An arginine projects from a helical surface of the target, a MIP18 family-like domain-containing protein from an unclassified Vulcanisaeta, close to a run of lysines, alanines and isoleucines. The binder modelled against this surface is a 126-residue nanobody (VHH). All structures here are computer-generated, and the effects on binding are predicted from them rather than measured.

Target sequence: MIHENAKGDTNDEINFITNISNNDIIKKLIAIFRAINDPEIPINIYDLGLIYEVSLINNELRIKMTLTAVGCPYWNQIFDEMKKNIINALGNILNINNINIELIIDPPWTPIRMTKYGREMYKTLYGFDPAEQWLKERNEFEEEQEEI

Starting nanobody: QVQLVESGGGLVQAGGSLRLSCAASGRTSDLLYMGWFRQAPGKEREIVGAIVTVVGKTYYADSVRGRVTISRDYAQNTVYLQMNSLKPEDTAVYYCAASDDDPRGGFNRPENADYWGQGTQVTVSS

This is the structural model for those sequences.
Amino acid sequence: MIHENAKGDTNDEINFITNISNNDIIKKLIAIFRAINDPEIPINIYDLGLIYEVSLINNELRIKMTLTAVGCPYWNQIFDEMKKNIINALGNILNINNINIELIIDPPWTPIRMTKYGREMYKTLYGFDPAEQWLKERNEFEEEQEEI
Amino acid sequence: QVQLVESGGGLVQAGGSLRLSCAASGRTSDLLYMGWFRQAPGKEREIVGAIVTVVGKTYYADSVRGRVTISRDYAQNTVYLQMNSLKPEDTAVYYCAASDDDPRGGFNRPENADYWGQGTQVTVSS
């Protein structure tokens, strides 16, 4: 189950870069992303922190994102579903005439990008907080380098 | 502001079907989630299912999975709960609920709903 948090604690948890300042638009975008799961981890793409950037430029919505399985054959289906959902919900509101989704491999995704809810969902499924585990392993690696 | 009005409750025999309606009025364009909760006598209010309004994706509690369907009439801002294969355990007051905020714990918790209907009684007799 997801965190039992107080309602209304929203803007401090936007985990992507954006030039869109309208909170109602951002909330709709997040709801759209939360409806789409990563093909390998059954957690939505927003709470996994897979969305890096959303920009509206010259009536084109530009999304930079990754997936946890870059070689996954389902990329096109996920992107097509996302485009369809965005156009249906926001196309007229934002006067969007095109959506460009760019798959980003660098910088590589890390679990630190997950939202608090994403980390809790992961912990429920797999028994540990992936961001804490990742930080622990990075710190151990850095300590080994310093001893040389 | 959003007002929610449920209808369609009543008495039904076990194994039967019932369709609940929730009509939304007011500032409905900002709604992100709509759904159904139920409360049996002496029990806490629990999620039955929900729909993400902007995309139409539906979610259901395990206790009703495979027996209920949520659908939406976008033109009339109405959400339906179709319940099939009803059991006496489904006897409860059913509440429509909605949220126009980004719920941090998911919509499945009553504290994350912004708006509530007055409820409609469903009674399933054996």
């Amino acid at each position: 189950m997801i965190h039992e948090n107080a309602k209304g604690d929203t803007n401090d948890e936007i985990n992507f870069i954006t030039n869109i300042s309208n909170n109602d638009i951002i909330k709709k975008l997040i709801a759209i992303f939360r409806a789409i799961n990563d093909p390998e981890i059954p957690i939505n793409i927003y709470d996994l922190g897979l969305i890096y950037e959303v920009s509206l430029i010259n009536n084109e919505l530009r999304i930079k994102m990754t997936l946890t399985a870059v070689g996954c054959p389902y990329w096109n289906q996920i992107f097509d579903e996302m485009k369809k959902n965005i156009i249906n919900a926001l196309g007229n509101i934002l006067n969007i005439n095109n959506i460009n989704i760019e798959l980003i491999i660098d910088p590589p995704w890390t679990p630190i990008r997950m939202t608090k809810y994403g980390r809790e969902m992961y912990k429920t499924l797999y028994g540990f907080d992936p961001a804490e585990q990742w930080l622990k392993e990075r710190n151990e690696f850095e300590e080994e380098q310093e001893e040389i | 502001q959003v007002q929610l009005v449920e209808s369609g409750g009543g008495l039904v025999q076990a194994g039967g079907s019932l369709r609940l309606s929730c009509a939304a009025s007011g500032r409905t364009s900002d709604l992100l989630y709509m759904g159904w909760f139920r409360q049996a006598p002496g029990k806490e209010r629990e999620i039955v299912g929900a729909i993400v309004t902007v995309v139409g994706k539906t979610y259901y509690a395990d206790s009703v999975r495979g027996r209920v369907t949520i659908s939406r009439d976008y033109a009339q801002n109405t959400v339906y709960l179709q319940m099939n294969s009803l059991k006496p355990e489904d006897t409860a007051v059913y509440y429509c609920a909605a949220s126009d905020d980004d719920p941090r714990g998911g919509f499945n918790r009553p504290e994350n709903a912004d708006y509530w209907g007055q409820g409609t009684q469903v009674t399933v007799s054996s």

Numbering runs sequentially along each chain and follows no antibody scheme. Every mutation is in the binder, and each mutant is made from and compared with the current lead, initially the starting nanobody.

Is the K57F mutant worth pursuing for binding? In CDR2, K57 rests against target A35 and hydrogen-bonds to its backbone. No, it is predicted to bind far worse and is dropped. No reliable bound arrangement emerges, plausibly because a phenylalanine side chain cannot donate a hydrogen bond.

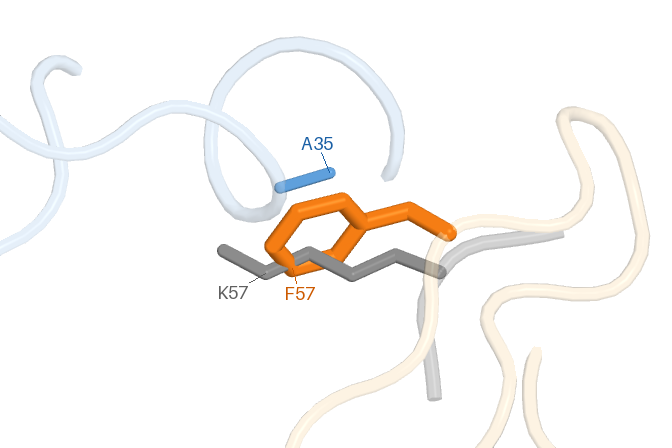
K57F beside target A35, with the old side chain in gray, the new one in orange and the target in blue. Throughout, dashed lines are the polar contacts of just the one model drawn; some don't hold up in repeat predictions, and the text doesn't count them.

Does Y33W with A113G improve binding to the target? Y33 in CDR1 only grazes target A31 and R34, as A113 in CDR3 does target K7. No, the pair makes predicted binding worse, and the lead stays. The mutant's placement is uncertain, and the cost could come from the larger ring, a more flexible loop or both.

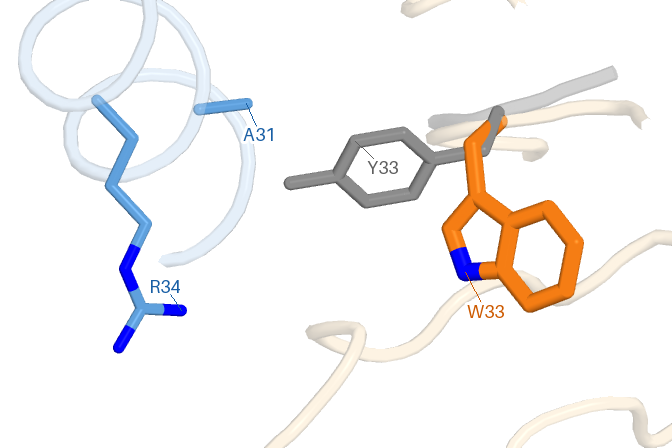
Y33W near target A31 and R34.

How would you describe the impact of L32W with G105L? L32 in CDR1 lies against target K27 and K28, while G105 in CDR3 brushes target Y117. Strongly negative, by prediction, so neither is kept. The nanobody finds no convincing position. Both mutations add bulk, and either might crowd the interface.

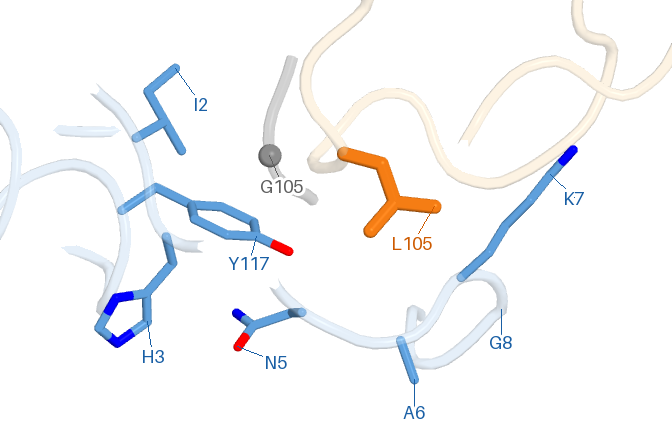
G105L laid onto the earlier design's pose, with target Y117 and N-terminal residues including K7.

Does the R104P mutant bind more tightly than the current lead? R104 in CDR3 makes only glancing contact with target N5, A6, D9, T10 and Y117. No, computed binding is essentially unchanged, and the lead stands. The proline skims target R34 and Y117. Binder D102 gains contact with target I30, but binder D101 loses its packing against target K7 and binder D114 its salt bridge to that lysine, so the changes may cancel.

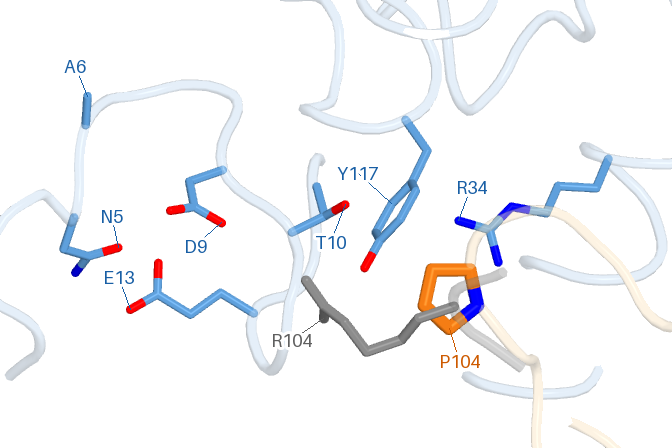
R104P among target N5, A6, D9, T10, E13, R34 and Y117.

Is the mutant carrying D100Y and D102Y worth pursuing? In CDR3, D100 just reaches target K27, and D102 forms a salt bridge with target R34. No, it is expected to bind far worse and is set aside. It yields no dependable complex. Trading acids for large rings near basic residues could spoil both charge pairing and fit.

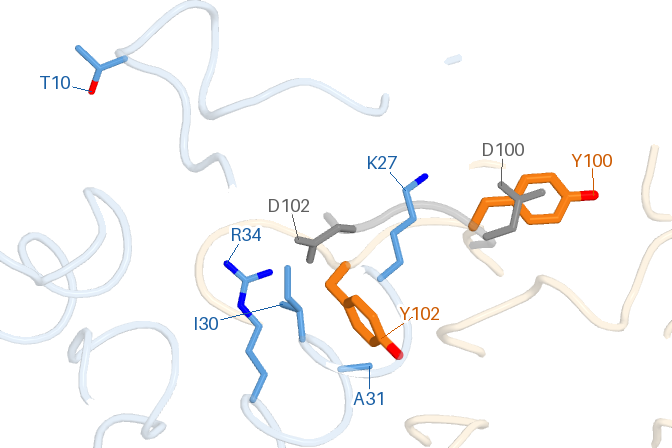
D102Y and D100Y with target T10, K27, I30, A31 and R34.

Does L32D improve binding to the target? The leucine sits against target K27 and K28, both positively charged. No, it makes predicted binding far worse, and leucine stays. The mutant cannot be placed with confidence. A lysine has a long hydrocarbon stem beneath its charged tip, and leucine probably covers those stems in a way that a short, charged aspartate cannot.

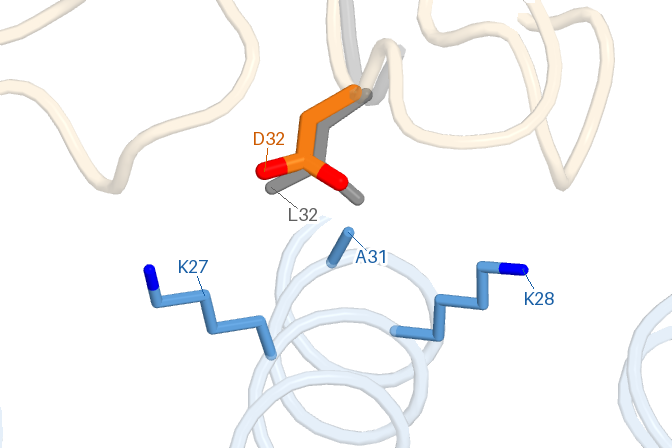
L32D laid onto the earlier design's pose, beside target K27, K28 and A31.

What impact does S29G with L32F have on binding? In CDR1, S29 lightly touches target K28, and L32 leans on target K27 and K28. A large negative one, the prediction says, and both are discarded. No clear binding mode appears. Phenylalanine is hydrophobic too, so leucine's shape may matter, although the glycine could share the blame.

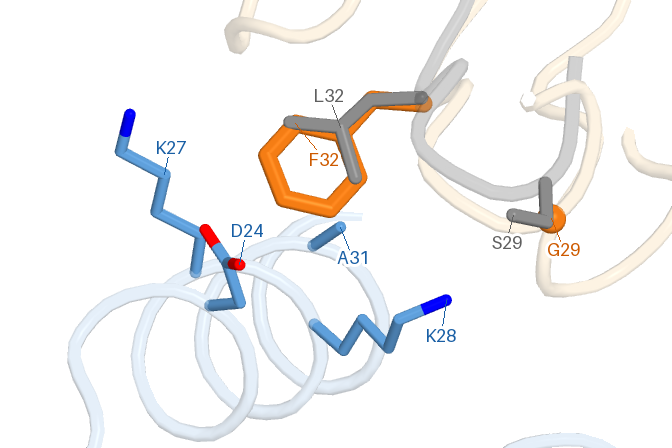
L32F and S29G near target D24, K27, K28 and A31.

Does the R104I mutant bind more tightly than the current lead? The arginine being replaced only skirts the target's N-terminal stretch and Y117. No, modelled binding is about the same, so the lead is retained. Isoleucine makes faint contact with target K7 and R34, suggesting that neither side chain contributes much in this version of the loop.

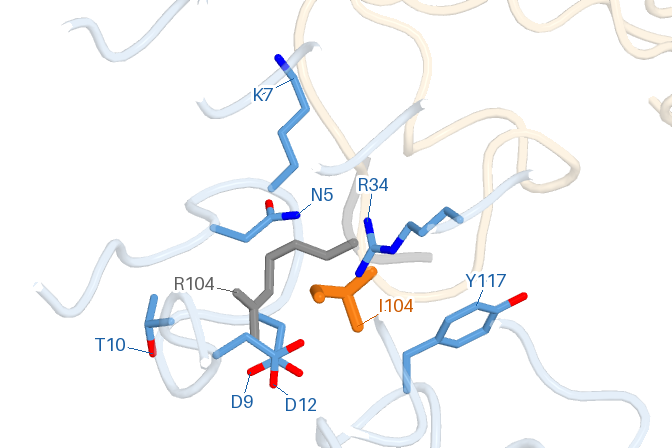
R104I with target N5, K7, D9, T10, D12, R34 and Y117.

Is D100W worth pursuing for binding? D100 has just a marginal contact with target K27. No, the mutant is predicted to bind far worse and is rejected. Its position on the target is unresolved. So slight a contact does not explain the loss, though the aspartate might help shape CDR3 or complement the nearby positive charge.

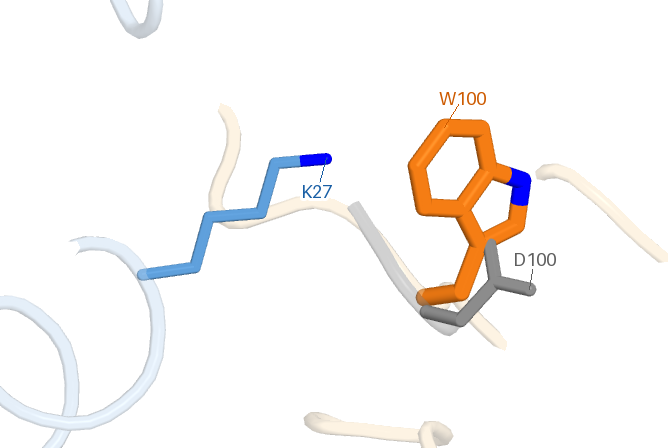
D100W beside target K27.

Does D102T with N108V improve binding to the target? D102 holds the salt bridge to target R34, while N108, also in CDR3, has no steady target contact. Yes, predicted binding improves, and this mutant becomes the current lead. T102 nestles against target K27 and I30, V108 grazes target Y117, and binder P103 gains a backbone hydrogen bond to target R34. Threonine's small, partly nonpolar side chain may suit this patch well enough to outweigh the lost salt bridge, but the two mutations cannot be credited separately.

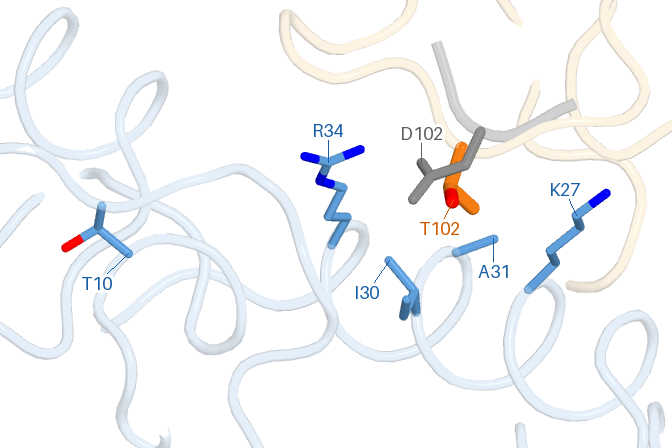
D102T among target T10, K27, I30, A31 and R34.

How would you describe the impact of V55F with R104F? V55 in CDR2 fits against target I32 and N85, and in the new lead R104 lies against target D12, forming a salt bridge. Very negative, according to the prediction, so the lead holds. No trustworthy arrangement results. Crowding at position 55 is one possible cause, but the ring at 104 may also contribute.

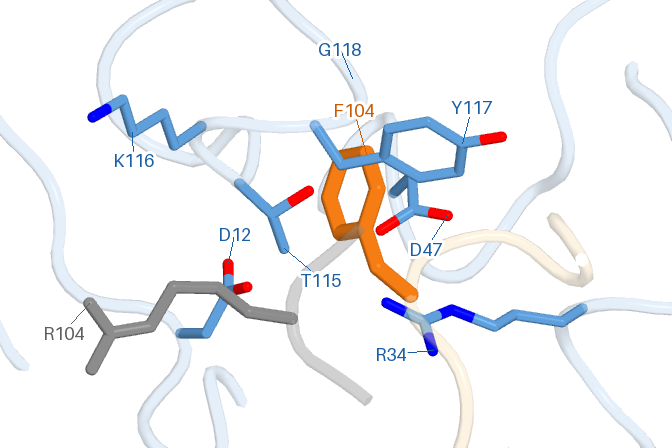
R104F laid onto the earlier design's pose, with target residues including D12, R34 and Y117.

Does the V54F mutant bind more tightly than the current lead? V54 in CDR2 presses against target K28. No, computed binding is much weaker, and valine is kept. The mutant has no well-defined place on the target. Since both side chains are nonpolar, the likely difficulty is fitting a ring where a compact valine meets the helix.

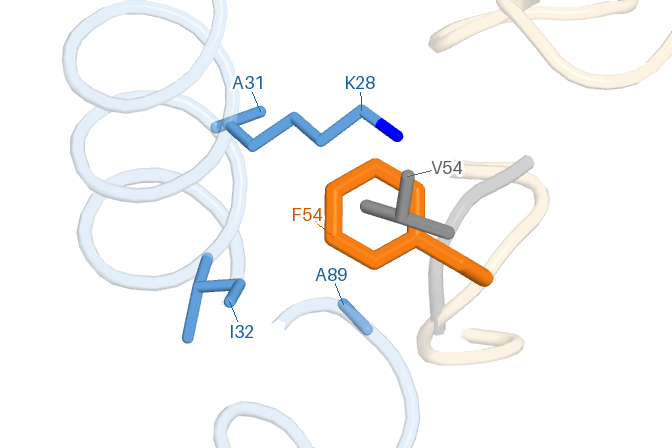
V54F near target K28, A31, I32 and A89.

Is the V55Q mutant worth pursuing? The valine is in contact with target I32 and N85. No, it is expected to bind far worse and goes no further. No credible complex is found. Glutamine could in principle hydrogen-bond to an asparagine, but its length and polarity probably make it a poor neighbour for target I32.

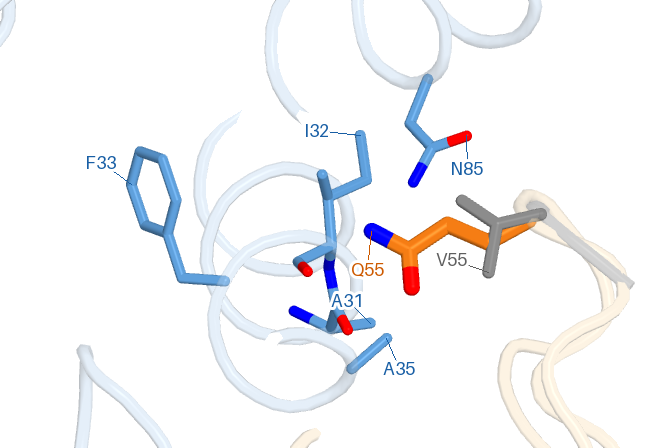
V55Q laid onto the earlier design's pose, with target A31, I32, F33, A35 and N85.

Does Y59V with T102D improve binding? Y59 in CDR2 has no consistent target contact, while T102 rests on target K27 and I30. No, predicted binding is worse, and the lead is unchanged. V59 likewise has no steady contact. The restored aspartate makes a backbone hydrogen bond to target R34 but lacks threonine's packing. This fits a preference for threonine at 102, although an indirect effect of Y59V cannot be excluded.

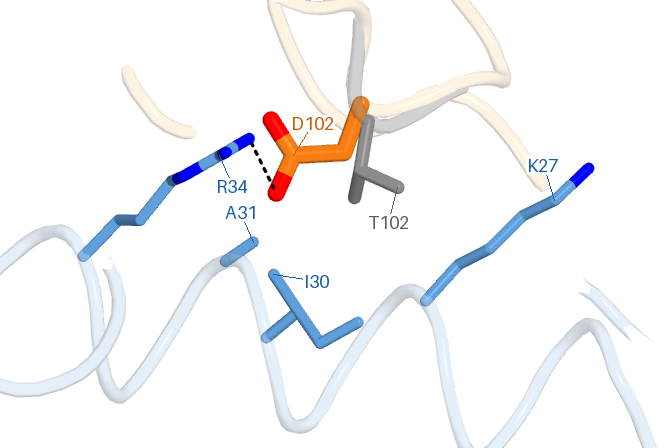
T102D with target K27, I30, A31 and R34.

What is the impact of L32Q with P103R on binding? L32 covers target K27 and K28, and P103 has the backbone hydrogen bond to target R34. Sharply negative, as modelled, and neither is carried forward. The binding mode becomes uncertain. Glutamine may weaken the nonpolar contact, while arginine removes proline's backbone restraint and brings positive charge near target R34.

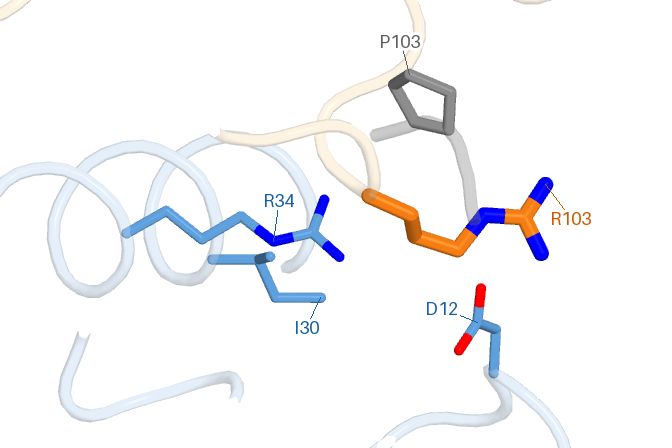
P103R laid onto the earlier design's pose, near target D12, I30 and R34.

Does K57F, now in the presence of T102 and V108, give tighter binding than the current lead? K57 still touches target A35 and hydrogen-bonds to its backbone. No, predicted binding is again far weaker, and lysine stays. The mutant once more lacks a reliable placement, suggesting that the altered CDR3 cannot make up for this CDR2 contact.

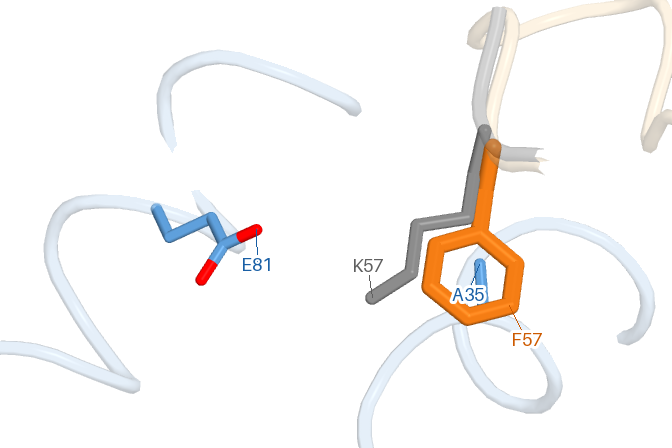
K57F with target A35 and E81.

Is the K57G mutant worth pursuing? It removes the side chain that reaches target A35. No, it is predicted to bind far worse and is dropped. No convincing complex forms in the model. With glycine and phenylalanine both faring badly, the loss of lysine's reach and hydrogen bond is a likelier explanation than bulk alone.

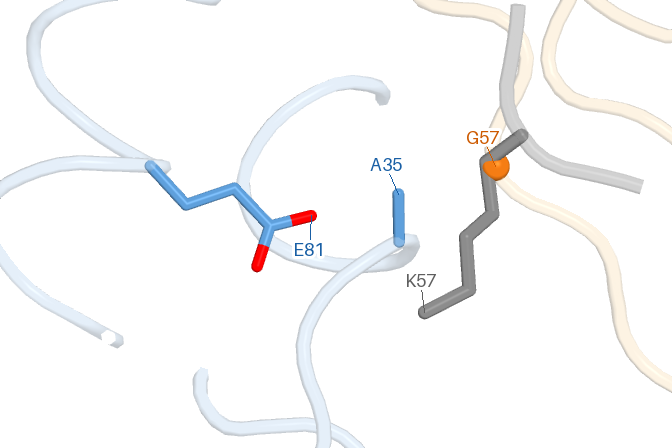
K57G with target A35 and E81.

Does R104P improve binding when the lead carries T102 and V108? Here R104 lies against target D12 and pairs with its charge. Yes, predicted binding is better, and the mutant becomes the current lead. P104 only brushes target D12, R34 and Y117, so its own contacts do not explain the gain. Next to binder P103, it may stiffen CDR3 in a useful shape. The same mutation is neutral in the starting nanobody, so its benefit appears to depend on the rest of the loop.

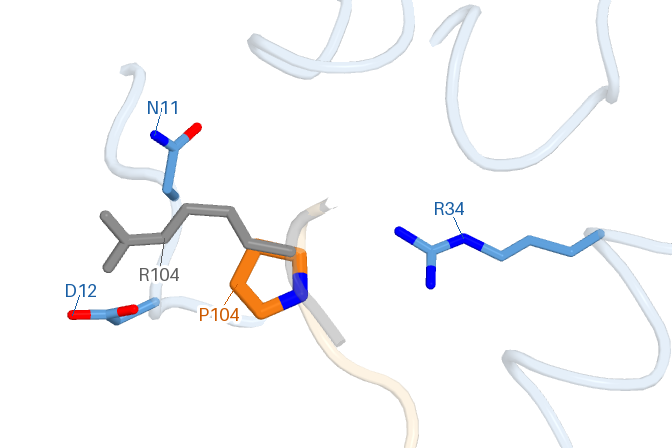
R104P near target N11, D12 and R34.

The best design overall carries D102T, R104P and N108V. It is predicted to bind far better than the starting nanobody, with moderate confidence in the modelled interface.

Final nanobody: QVQLVESGGGLVQAGGSLRLSCAASGRTSDLLYMGWFRQAPGKEREIVGAIVTVVGKTYYADSVRGRVTISRDYAQNTVYLQMNSLKPEDTAVYYCAASDDTPPGGFVRPENADYWGQGTQVTVSS

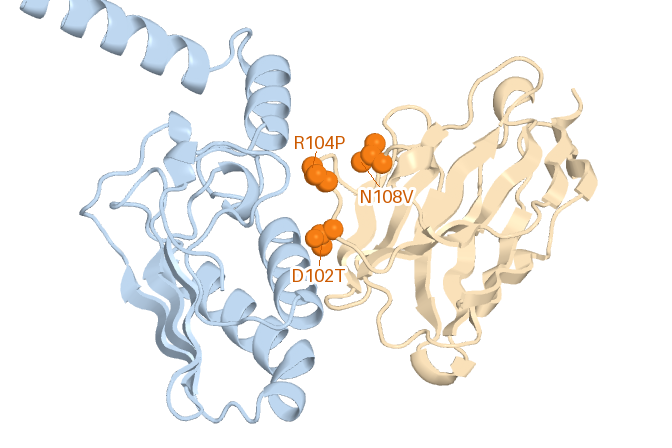
The whole final complex, with the target in pale blue, the binder in pale orange and side chains that differ from the start as orange spheres.

Against this target, the predictions favor aliphatic side chains of modest size along the helical face. Binder L32 lies on target K27 and K28, binder V52 on target A31, binder V54 on target K28 and A89, and binder V55 on target I32 and N85. They also favor lysine at binder position 57, which reaches the backbone of target A35.

In CDR3, the favored combination keeps D100, pairs D101 with target K27, and sets a small, uncharged threonine at 102 against target K27, I30 and A31, accompanied by P104 and V108. Binder P103 and G105 make backbone hydrogen bonds to target R34 and Y117, respectively.

The predictions argue against aromatic rings at binder positions 54, 57 and 100, polar replacements for L32 or V55, and removal of the K57 side chain. Mutants with rings at 32, 55 or 102 also fare badly, though each carries a second mutation. Despite the site's many charges, close packing and a suitable loop shape appear to count for more than matching every charge with its opposite.